Target, a spore coat protein from Desulfosporosinus (possibly one domain of it): MAKQNELTTHEMLELHEILCNETLGIKKIESMISIVKDQELASYIKNNVTARREKLKGFQDLVFDKTLQ

Starting binder, a nanobody (VHH): QVQLVESGGGLVQAGGSLRLSCAASGIDSRILSMAWYRQDPGKQRALVARIKLRGITDYDDSVKGRFTISRDNAKNTVHLQMNSLKPEDTAVYYCNAILLRGLSEYWGQGTQVTVSS

Modelled complex:
């Protein structure tokens, strides 16, 4: 029986897909920074990548508590 | 449509207590966390307390031992018991929820907490 405090197997797969897609999106944008000629735009993109990585870490911590590994 | 409604804010003297409540309605997927944030004028919202799916809580250092977050899963409601209030606790407090579907984030409209000397 699934506990009220735990995700079902289907919900875990759904979450995994969401996190994987975000990770791939971040890596794709990062690879584009080196070809951006406008320095102001490149800085904007770098800042957005940093913000997205921090948000991604927050989501992972939300679900995967390191103290319960 | 998901809605978060805060209640329980107000004016209280230093050393007093308030209990904030936030009720979630229109929930269409698992709630991964519920939290309280505060916003000071000219600043970004800052986490005050969070309760995660497994009941694990996280508090800002400035409120540890004074504030307690709790969740009533049957009613999709979160509470913030605020004890030993200080003037520096004065702020607008916002309820936050993160749902599994799309990792969507929802915010309440905010409730003012004012602590006078």
């Amino acid at each position: 029986m699934a506990k009220q405090n735990e995700l079902t197997t289907h919900e875990m797969l759904e979450l995994h897909e969401i996190l994987c897609n975000e990770t791939l999106g971040i890596k794709k944008i990062e690879s584009m920074i080196s070809i951006v000629k406008d320095q102001e735009l490149a800085s904007y993109i770098k800042n957005n990548v940093t913000a997205r990585r921090e948000k991604l870490k927050g989501f992972q911590d939300l679900v995967f508590d390191k103290t319960l590994q | 449509q998901v809605q978060l409604v805060e209640s329980g804010g107000g004016l209280v003297q230093a050393g007093g207590s308030l209990r904030l409540s936030c009720a979630a309605s229109g929930i269409d997927s698992r709630i991964l966390s519920m939290a309280w944030y505060r916003q000071d004028p000219g600043k970004q919202r800052a986490l005050v307390a969070r309760i995660k799916l497994r009941g694990i809580t996280d508090y800002d250092d400035s409120v540890k031992g004074r504030f307690t977050i709790s969740r009533d899963n049957a009613k999709n409601t979160v509470h913030l018991q605020m004890n030993s209030l200080k003037p520096e606790d004065t702020a607008v407090y916002y309820c936050n929820a993160i749902l599994l579907r799309g990792l969507s984030e929802y915010w309440g409209q905010g409730t003012q907490v004012t602590v006078s000397s």

The site combines helical surface with two loop regions of the target, one near each end of the chain. Its hydrophobic residues, including Leu7, Leu15, Ile18, Phe59 and Leu62, are bordered by acidic ones such as Glu11, Glu14, Asp61 and Asp65. The nanobody starts out touching this surface with all three of its binding loops, CDR1, CDR2 and CDR3. Residues are numbered sequentially along each chain, not by an antibody scheme. All structures and binding effects here are computed, and only experiments could confirm them.

## Design 1: position 56

Ile56→Tyr ranks about the same as the starting nanobody. The CDR2 isoleucine rests against the target's Asp65, whereas the tyrosine finds no consistent partner. That contact, between a hydrocarbon and a charged residue, seems to contribute little. The starting sequence stays in place.

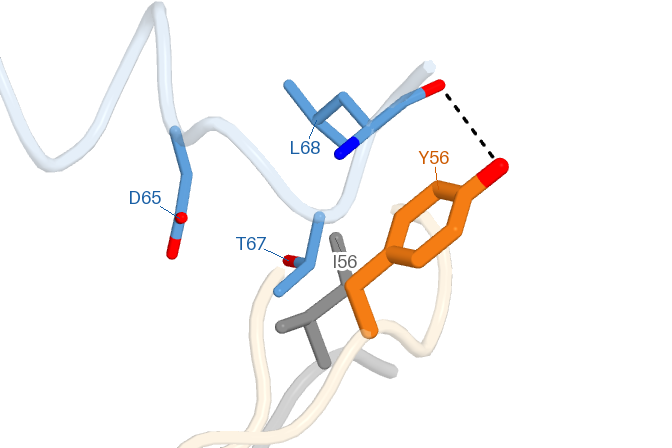
Ile56→Tyr near the target's Asp65, Thr67 and Leu68, with the old side chain in gray, the new one in orange and target residues in blue. Only one of the repeated predictions is pictured each time, with dashes for its possible hydrogen bonds; a bond that most other predictions lack is treated as absent in the text.

## Design 2: positions 53, 56 and 100

Leu53→Phe + Ile56→Tyr + Leu100→Ser has a positive predicted effect. In CDR2, Phe53 keeps the leucine's contacts with the target's Asn5 and Leu7 but loses Glu6, and Tyr56 only grazes Asp65. In CDR3, Ser100 still touches target Leu15 but gives up Glu11 and Glu14. Elsewhere, binder Leu103 reaches target Leu19, and binder Glu105 forms a salt bridge with target Lys55.

Removing a leucine from beside two carboxylates may let CDR3 settle more comfortably. Tyr56 was neutral alone, which points toward the other two substitutions without separating them. All three carry forward in what is now the best design so far.

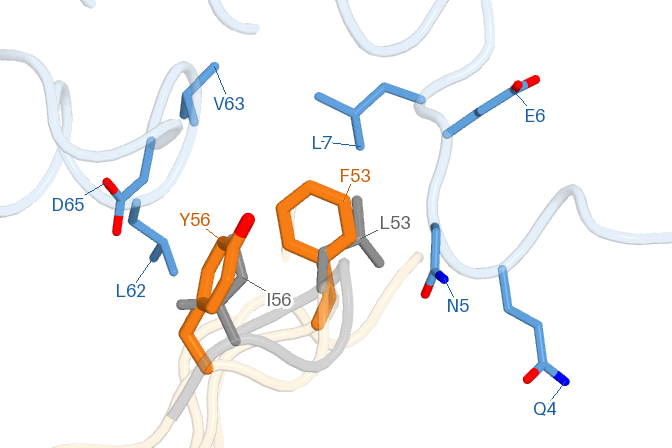
Leu53→Phe and Ile56→Tyr with the target's Gln4 to Leu7, Leu62, Val63 and Asp65.

## Design 3: position 33

Ser33→Ile ranks far worse than Design 2. The small CDR1 serine lies against the target's Leu62, and with isoleucine there the nanobody cannot be placed reliably. A hydrophobic side chain would seem to suit that neighbor, so the contacts do not explain the drop. This arrangement of the interface may lack room for it.

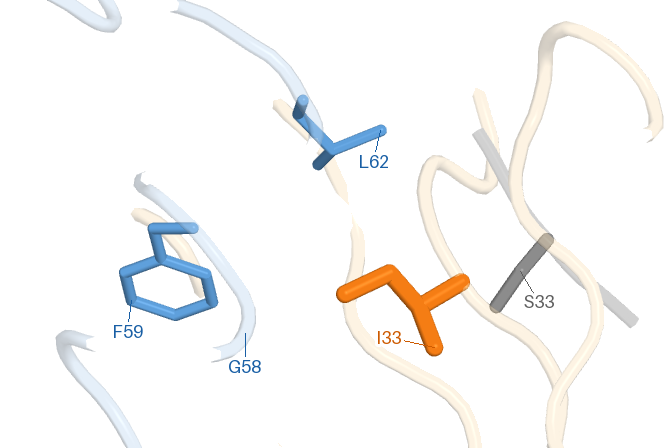
Ser33→Ile beside the target's Gly58, Phe59 and Leu62.

## Design 4: positions 30, 54 and 103

For Arg30→Lys + Arg54→Thr + Leu103→Arg, the predicted effect is strongly negative, and no dependable binding geometry emerges. In Design 2, Arg30 of CDR1 hydrogen-bonds to the backbone of the target's Gln4 and Glu6 and forms a salt bridge with Glu11. Arg54 of CDR2 bonds to the backbone of target Val63, while Leu103 covers target Leu15, Leu19 and Phe59. Lysine keeps the charge but lacks arginine's broad hydrogen-bonding head, threonine has little reach, and Arg103 brings charge to a hydrophobic patch. Any of these could be responsible.

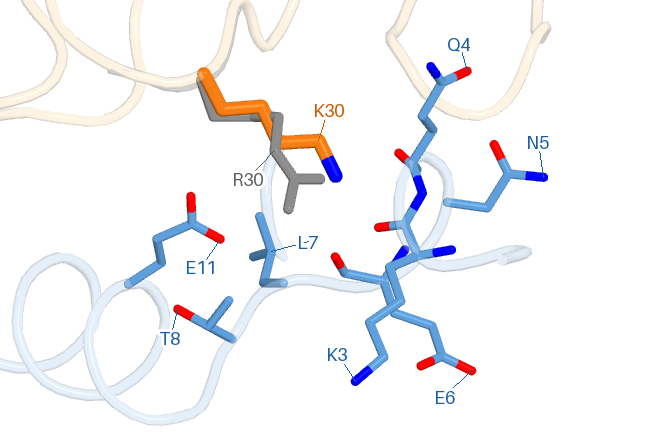
Arg30→Lys, laid onto the earlier pose, with the target's Lys3 to Thr8 and Glu11.

## Design 5: positions 30, 100 and 103

Arg30→Tyr + Ser100→Arg + Leu103→Phe also ranks far worse, leaving the binder's position uncertain. Tyrosine cannot replace the salt bridge to target Glu11, and Arg100 puts a long, charged side chain where serine touched target Leu15. Phe103 keeps its position hydrophobic, and its own effect cannot be read from this combination.

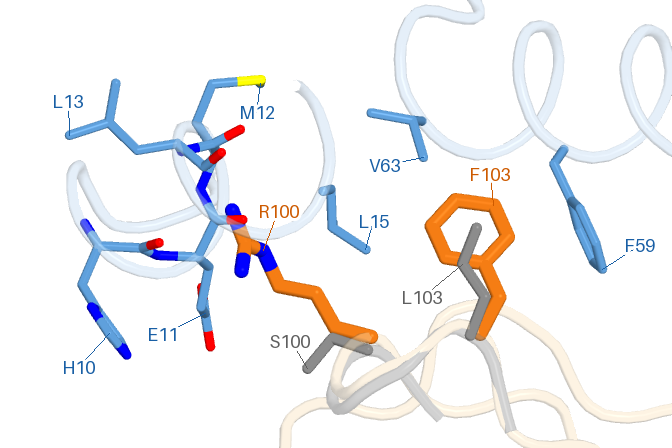
Leu103→Phe and Ser100→Arg, laid onto the earlier pose, near the target's Glu11, Met12, Leu15, Phe59 and Val63.

## Design 6: positions 52, 53 and 103

Lys52→Asn + Phe53→Ala + Leu103→Asp has a large negative predicted effect, with no credible complex. In Design 2, Lys52 of CDR2 lies against target Leu62 and pairs with Asp65, a salt bridge that asparagine cannot make. Alanine removes the ring that meets target Asn5 and Leu7. Asp103 looks especially costly, since burying a carboxylate against target Leu15, Leu19 and Phe59 would strip it of water, but it is not tested alone.

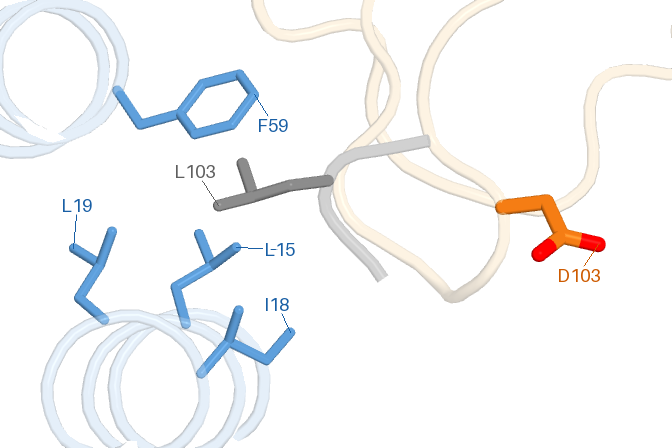
Leu103→Asp, laid onto the earlier pose, facing the target's Leu15, Ile18, Leu19 and Phe59.

## Design 7: positions 30, 33 and 102

With Arg30→Ile + Ser33→Asp + Gly102→Pro, the design ranks far worse and has no well-defined placement. Isoleucine cannot make the polar bonds of Arg30, and Asp33 sets a charge beside target Leu62. Gly102 only brushes target Glu14 and Ile18, though proline could restrict the shape of CDR3.

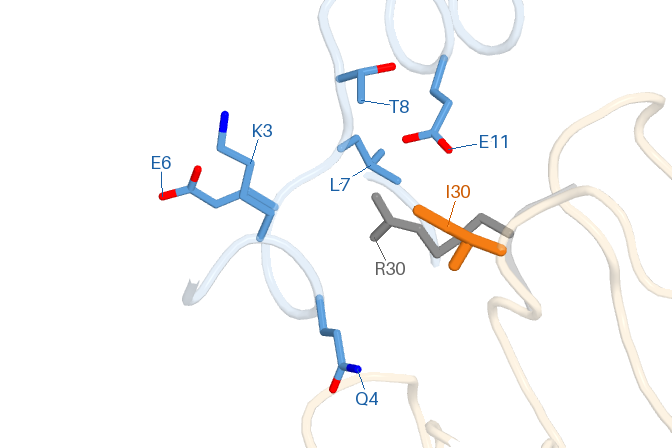
Arg30→Ile, laid onto the earlier pose, near the target's Gln4, Glu6, Leu7 and Glu11.

## Design 8: positions 30, 32 and 54

The predicted effect of Arg30→Tyr + Leu32→Met + Arg54→Ser is strongly negative. No trustworthy model of the complex results. Both arginines that bond to the target's backbone are removed, and CDR1's Leu32, which sits against target Leu15 and Leu62, becomes more flexible. Methionine is the mildest change chemically, but the three effects cannot be separated.

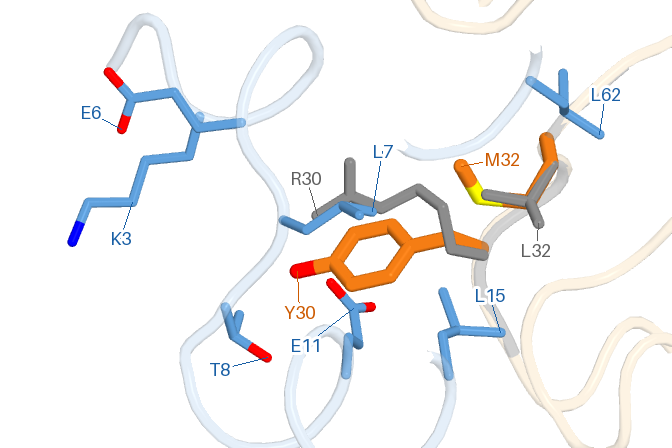
Arg30→Tyr and Leu32→Met, laid onto the earlier pose, near the target's Glu6, Leu7, Glu11, Leu15 and Leu62.

## Design 9: position 32

Leu32→His ranks far worse on its own, and the nanobody loses its defined position. The leucine contacts the target's Leu15 and Leu62, which offer no side-chain hydrogen bonds to a polar imidazole ring. The position probably needs a well-fitting hydrophobic group.

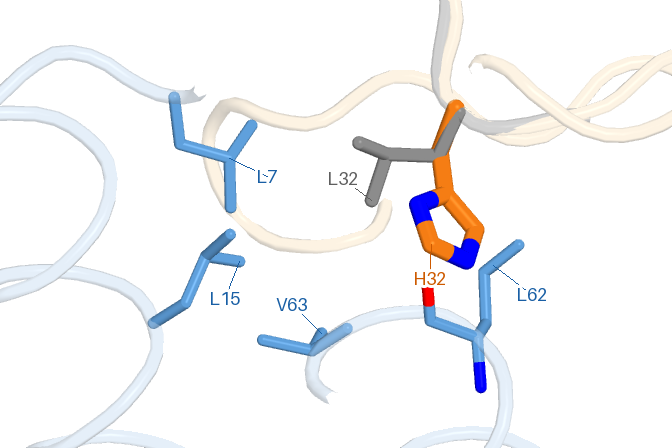
Leu32→His, laid onto the earlier pose, among the target's Leu7, Leu15, Leu62 and Val63.

## Design 10: positions 30, 53 and 103

Arg30→Tyr + Phe53→Arg + Leu103→Asp produces a strongly negative predicted effect and an unresolved binding mode. The salt bridge from position 30 to target Glu11 is no longer possible. Charges also replace hydrophobic side chains in two places, Arg53 beside target Leu7 and Asp103 beside target Leu15 and Phe59. Each is a plausible liability.

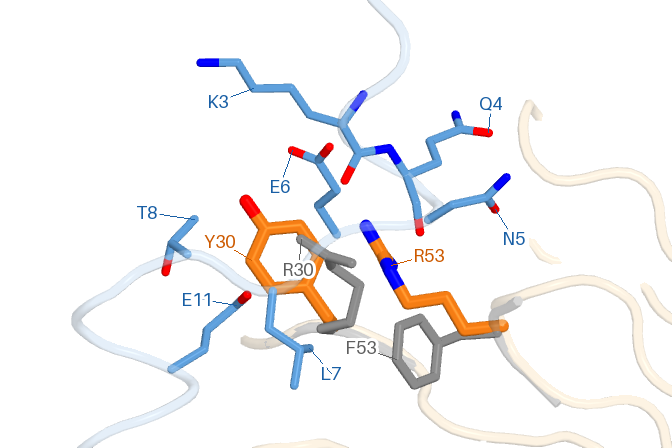
Arg30→Tyr and Phe53→Arg, laid onto the earlier pose, with the target's Lys3 to Thr8 and Glu11.

## Design 11: positions 32, 52 and 100

Leu32→Arg + Lys52→Leu + Ser100→Arg ranks far worse than Design 2, again without a reliable placement. Both new arginines occupy positions that touched target Leu15, and Leu52 cannot pair with target Asp65. Although acidic residues border the site, positive charge aimed at its hydrophobic middle is probably poorly accommodated.

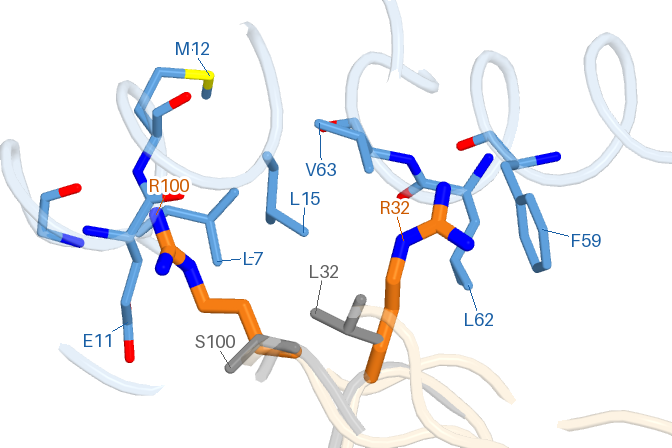
Leu32→Arg and Ser100→Arg, laid onto the earlier pose, near the target's Leu7, Glu11, Leu15, Phe59 and Leu62.

## Design 12: positions 30, 53 and 103

For Arg30→Pro + Phe53→Leu + Leu103→Phe, the predicted effect is large and negative, and the docking is uncertain. Leu53 restores the starting residue beside target Leu7, and Phe103 remains hydrophobic near target Leu15 and Phe59. Proline is the likeliest cause, since it removes the bonds to target Gln4, Glu6 and Glu11 and constrains CDR1.

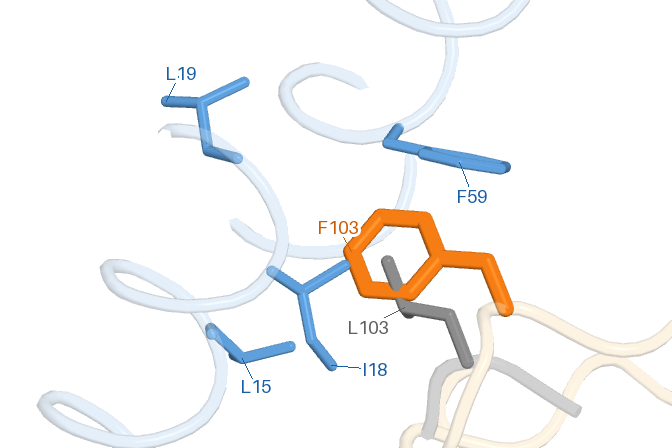
Leu103→Phe with the target's Leu15, Ile18, Leu19 and Phe59.

## Design 13: positions 33, 53 and 101

Ser33→Met + Phe53→Ser + Arg101→Phe ranks far worse, with no convincing bound arrangement. Methionine adds bulk beside target Leu62, while serine gives up the ring against target Asn5 and Leu7. Arg101 in CDR3 makes only marginal contact with target Glu14, though its charge may suit that acidic edge. No single cause stands out.

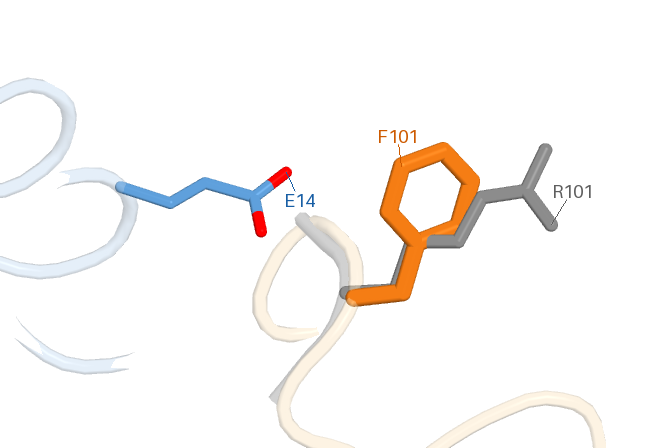
Arg101→Phe, laid onto the earlier pose, beside the target's Glu14.

## Design 14: position 30

Arg30→Ile alone has a strongly negative predicted effect, and the complex can no longer be modelled with confidence. Isoleucine offers neither hydrogen bonds to the backbone of target Gln4 and Glu6 nor a charge for Glu11. Arg30 thus appears to tie the target's N-terminal loop and neighboring helix to the binder. Its loss could account for the earlier designs that replaced it, so those say little about their other substitutions.

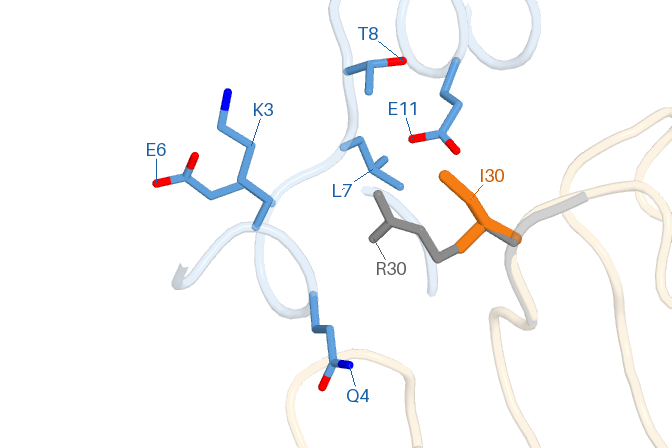
Arg30→Ile, laid onto the earlier pose, with the target's Lys3, Gln4, Glu6, Leu7, Thr8 and Glu11.

## Design 15: positions 32, 52 and 53

Leu32→Gly + Lys52→Arg + Phe53→Asn ranks far worse and yields no dependable orientation. Arginine could in principle keep the salt bridge to target Asp65. The other two substitutions remove hydrophobic cover from target Leu7, Leu15 and Leu62, which is the more likely problem.

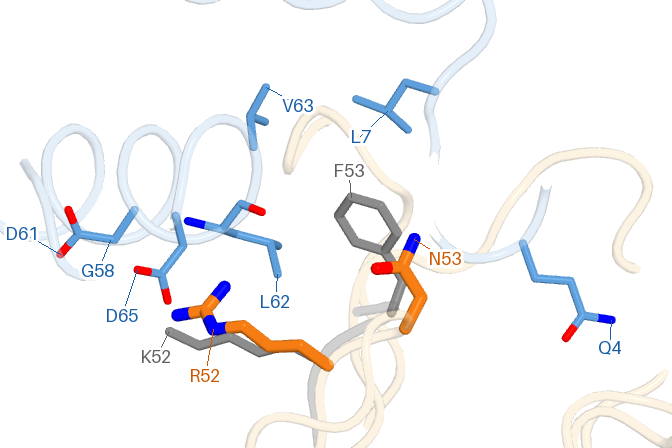
Phe53→Asn and Lys52→Arg, laid onto the earlier pose, near the target's Gln4, Leu7, Asp61, Leu62 and Asp65.

## Design 16: position 98

Ile98→Val leaves the ranking essentially unchanged. Valine is one carbon smaller but keeps this CDR3 position's contacts with the target's Phe59 and Leu62, so either branched hydrophobic residue seems adequate. Design 2, with Ile98, remains the best design so far.

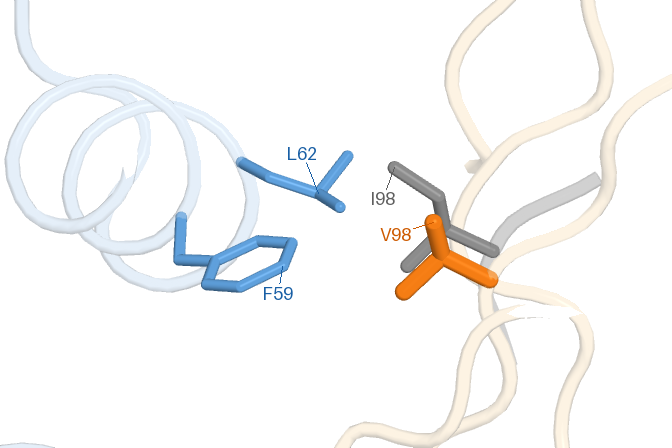
Ile98→Val against the target's Phe59 and Leu62.

## Design 17: positions 52, 102 and 103

Lys52→Asn + Gly102→His + Leu103→Phe ranks better than Design 2. Asn52 trades the lysine's contacts with target Leu62 and Asp65 for hydrogen bonds to the backbone of Asp61 and Phe64. His102 only skims target Glu14. Phe103 loses target Leu19 but spreads across Glu11, Glu14, Leu15, Ile18, Phe59 and Leu62.

The nanobody also shifts on the target. Its Leu32 gains target Leu7, and framework residues Gln44 and Leu47 reach target Asn47 and Glu54, respectively. Binder Arg30 no longer lies closely against target Glu11, and binder Ser33 and Ile98 draw back from target Leu62.

Broader coverage by the aromatic ring and new backbone bonds plausibly explain the gain, though no substitution is isolated. Asn52 and Phe103 both appeared in poorly ranked designs, where their companions may have been at fault. All three carry forward in the new best design so far.

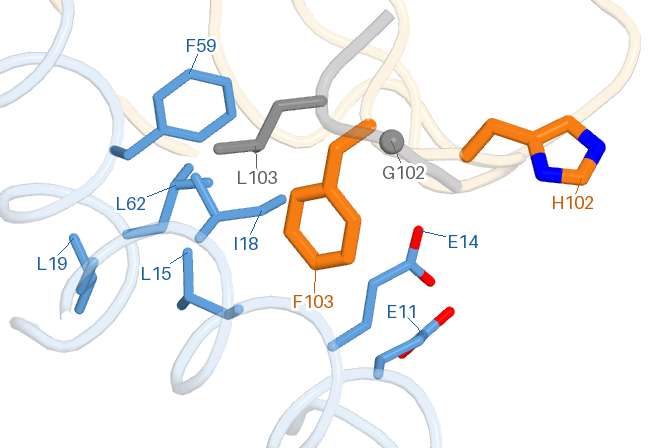
Leu103→Phe and Gly102→His with the target's Glu11, Glu14, Leu15, Ile18, Leu19, Phe59 and Leu62.

## Design 18: position 33

Ser33→Ile, made on Design 17, has a positive predicted effect and is kept. The serine hardly reaches target Leu62, whereas isoleucine fits against both Leu62 and Phe59. Binder Arg50 gains a hydrogen bond to the backbone of target Glu54. In exchange, binder Asn52 and Arg54 lose their bonds to the backbone of target Asp61 and Val63, respectively, and Phe103 leaves target Phe59.

The same substitution ranked far worse in Design 3. The intervening shift probably opened a gap that isoleucine can fill, so a substitution rejected in one pose can be worth revisiting in another.

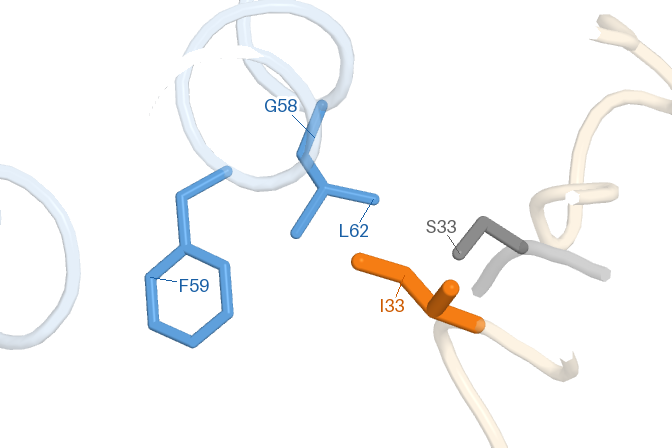
Ser33→Ile with the target's Gly58, Phe59 and Leu62.

## What the predictions favor

Design 18 is the best overall and ranks far better than the start, with a moderately confident predicted interface. It carries Ser33→Ile + Lys52→Asn + Leu53→Phe + Ile56→Tyr + Leu100→Ser + Gly102→His + Leu103→Phe.

Final sequence: QVQLVESGGGLVQAGGSLRLSCAASGIDSRILIMAWYRQDPGKQRALVARINFRGYTDYDDSVKGRFTISRDNAKNTVHLQMNSLKPEDTAVYYCNAILSRHFSEYWGQGTQVTVSS

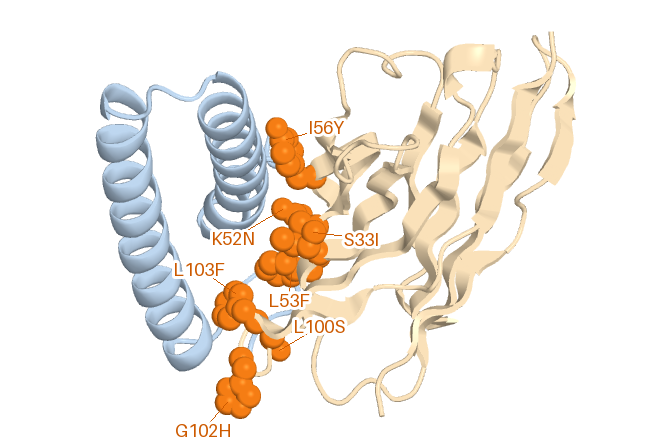
The final complex, with the target in pale blue, the binder in pale orange and side chains that differ from the start as orange spheres.

The predictions favor hydrophobic side chains over the middle of the site. Binder Leu32 and Phe53 cover target Leu7 and Leu62, Ile33 and Ile98 meet target Phe59, and Phe103 lies over target Leu15 and Ile18. Leu32 has direct support from a single substitution, while the case for the two phenylalanines rests on combinations. Valine served equally well at position 98 where tested, and isoleucine at 33 helps only after the pose shifts.

Around this center, the models favor polar side chains with specific partners. Arg30 has the strongest support, bonding to the backbone of target Gln4 and Glu6 and pairing with Glu11. Binder Ser100 also hydrogen-bonds to Glu11, and Arg54 bonds to the backbone of target Asn5, Leu62 and Phe64. Binder Arg50, Asp58 and Glu105 form salt bridges with target Glu54, Lys57 and Lys55, respectively. These pairs are not tested by substitution, and Arg50 and Asp58 also sit near like charges, target Lys57 and Asp61.

The predictions argue against replacing Arg30 or putting a polar residue at position 32. With less certainty, because the evidence comes from combined substitutions, they also disfavor small or charged residues at 53, charge at 103 and arginine at 100.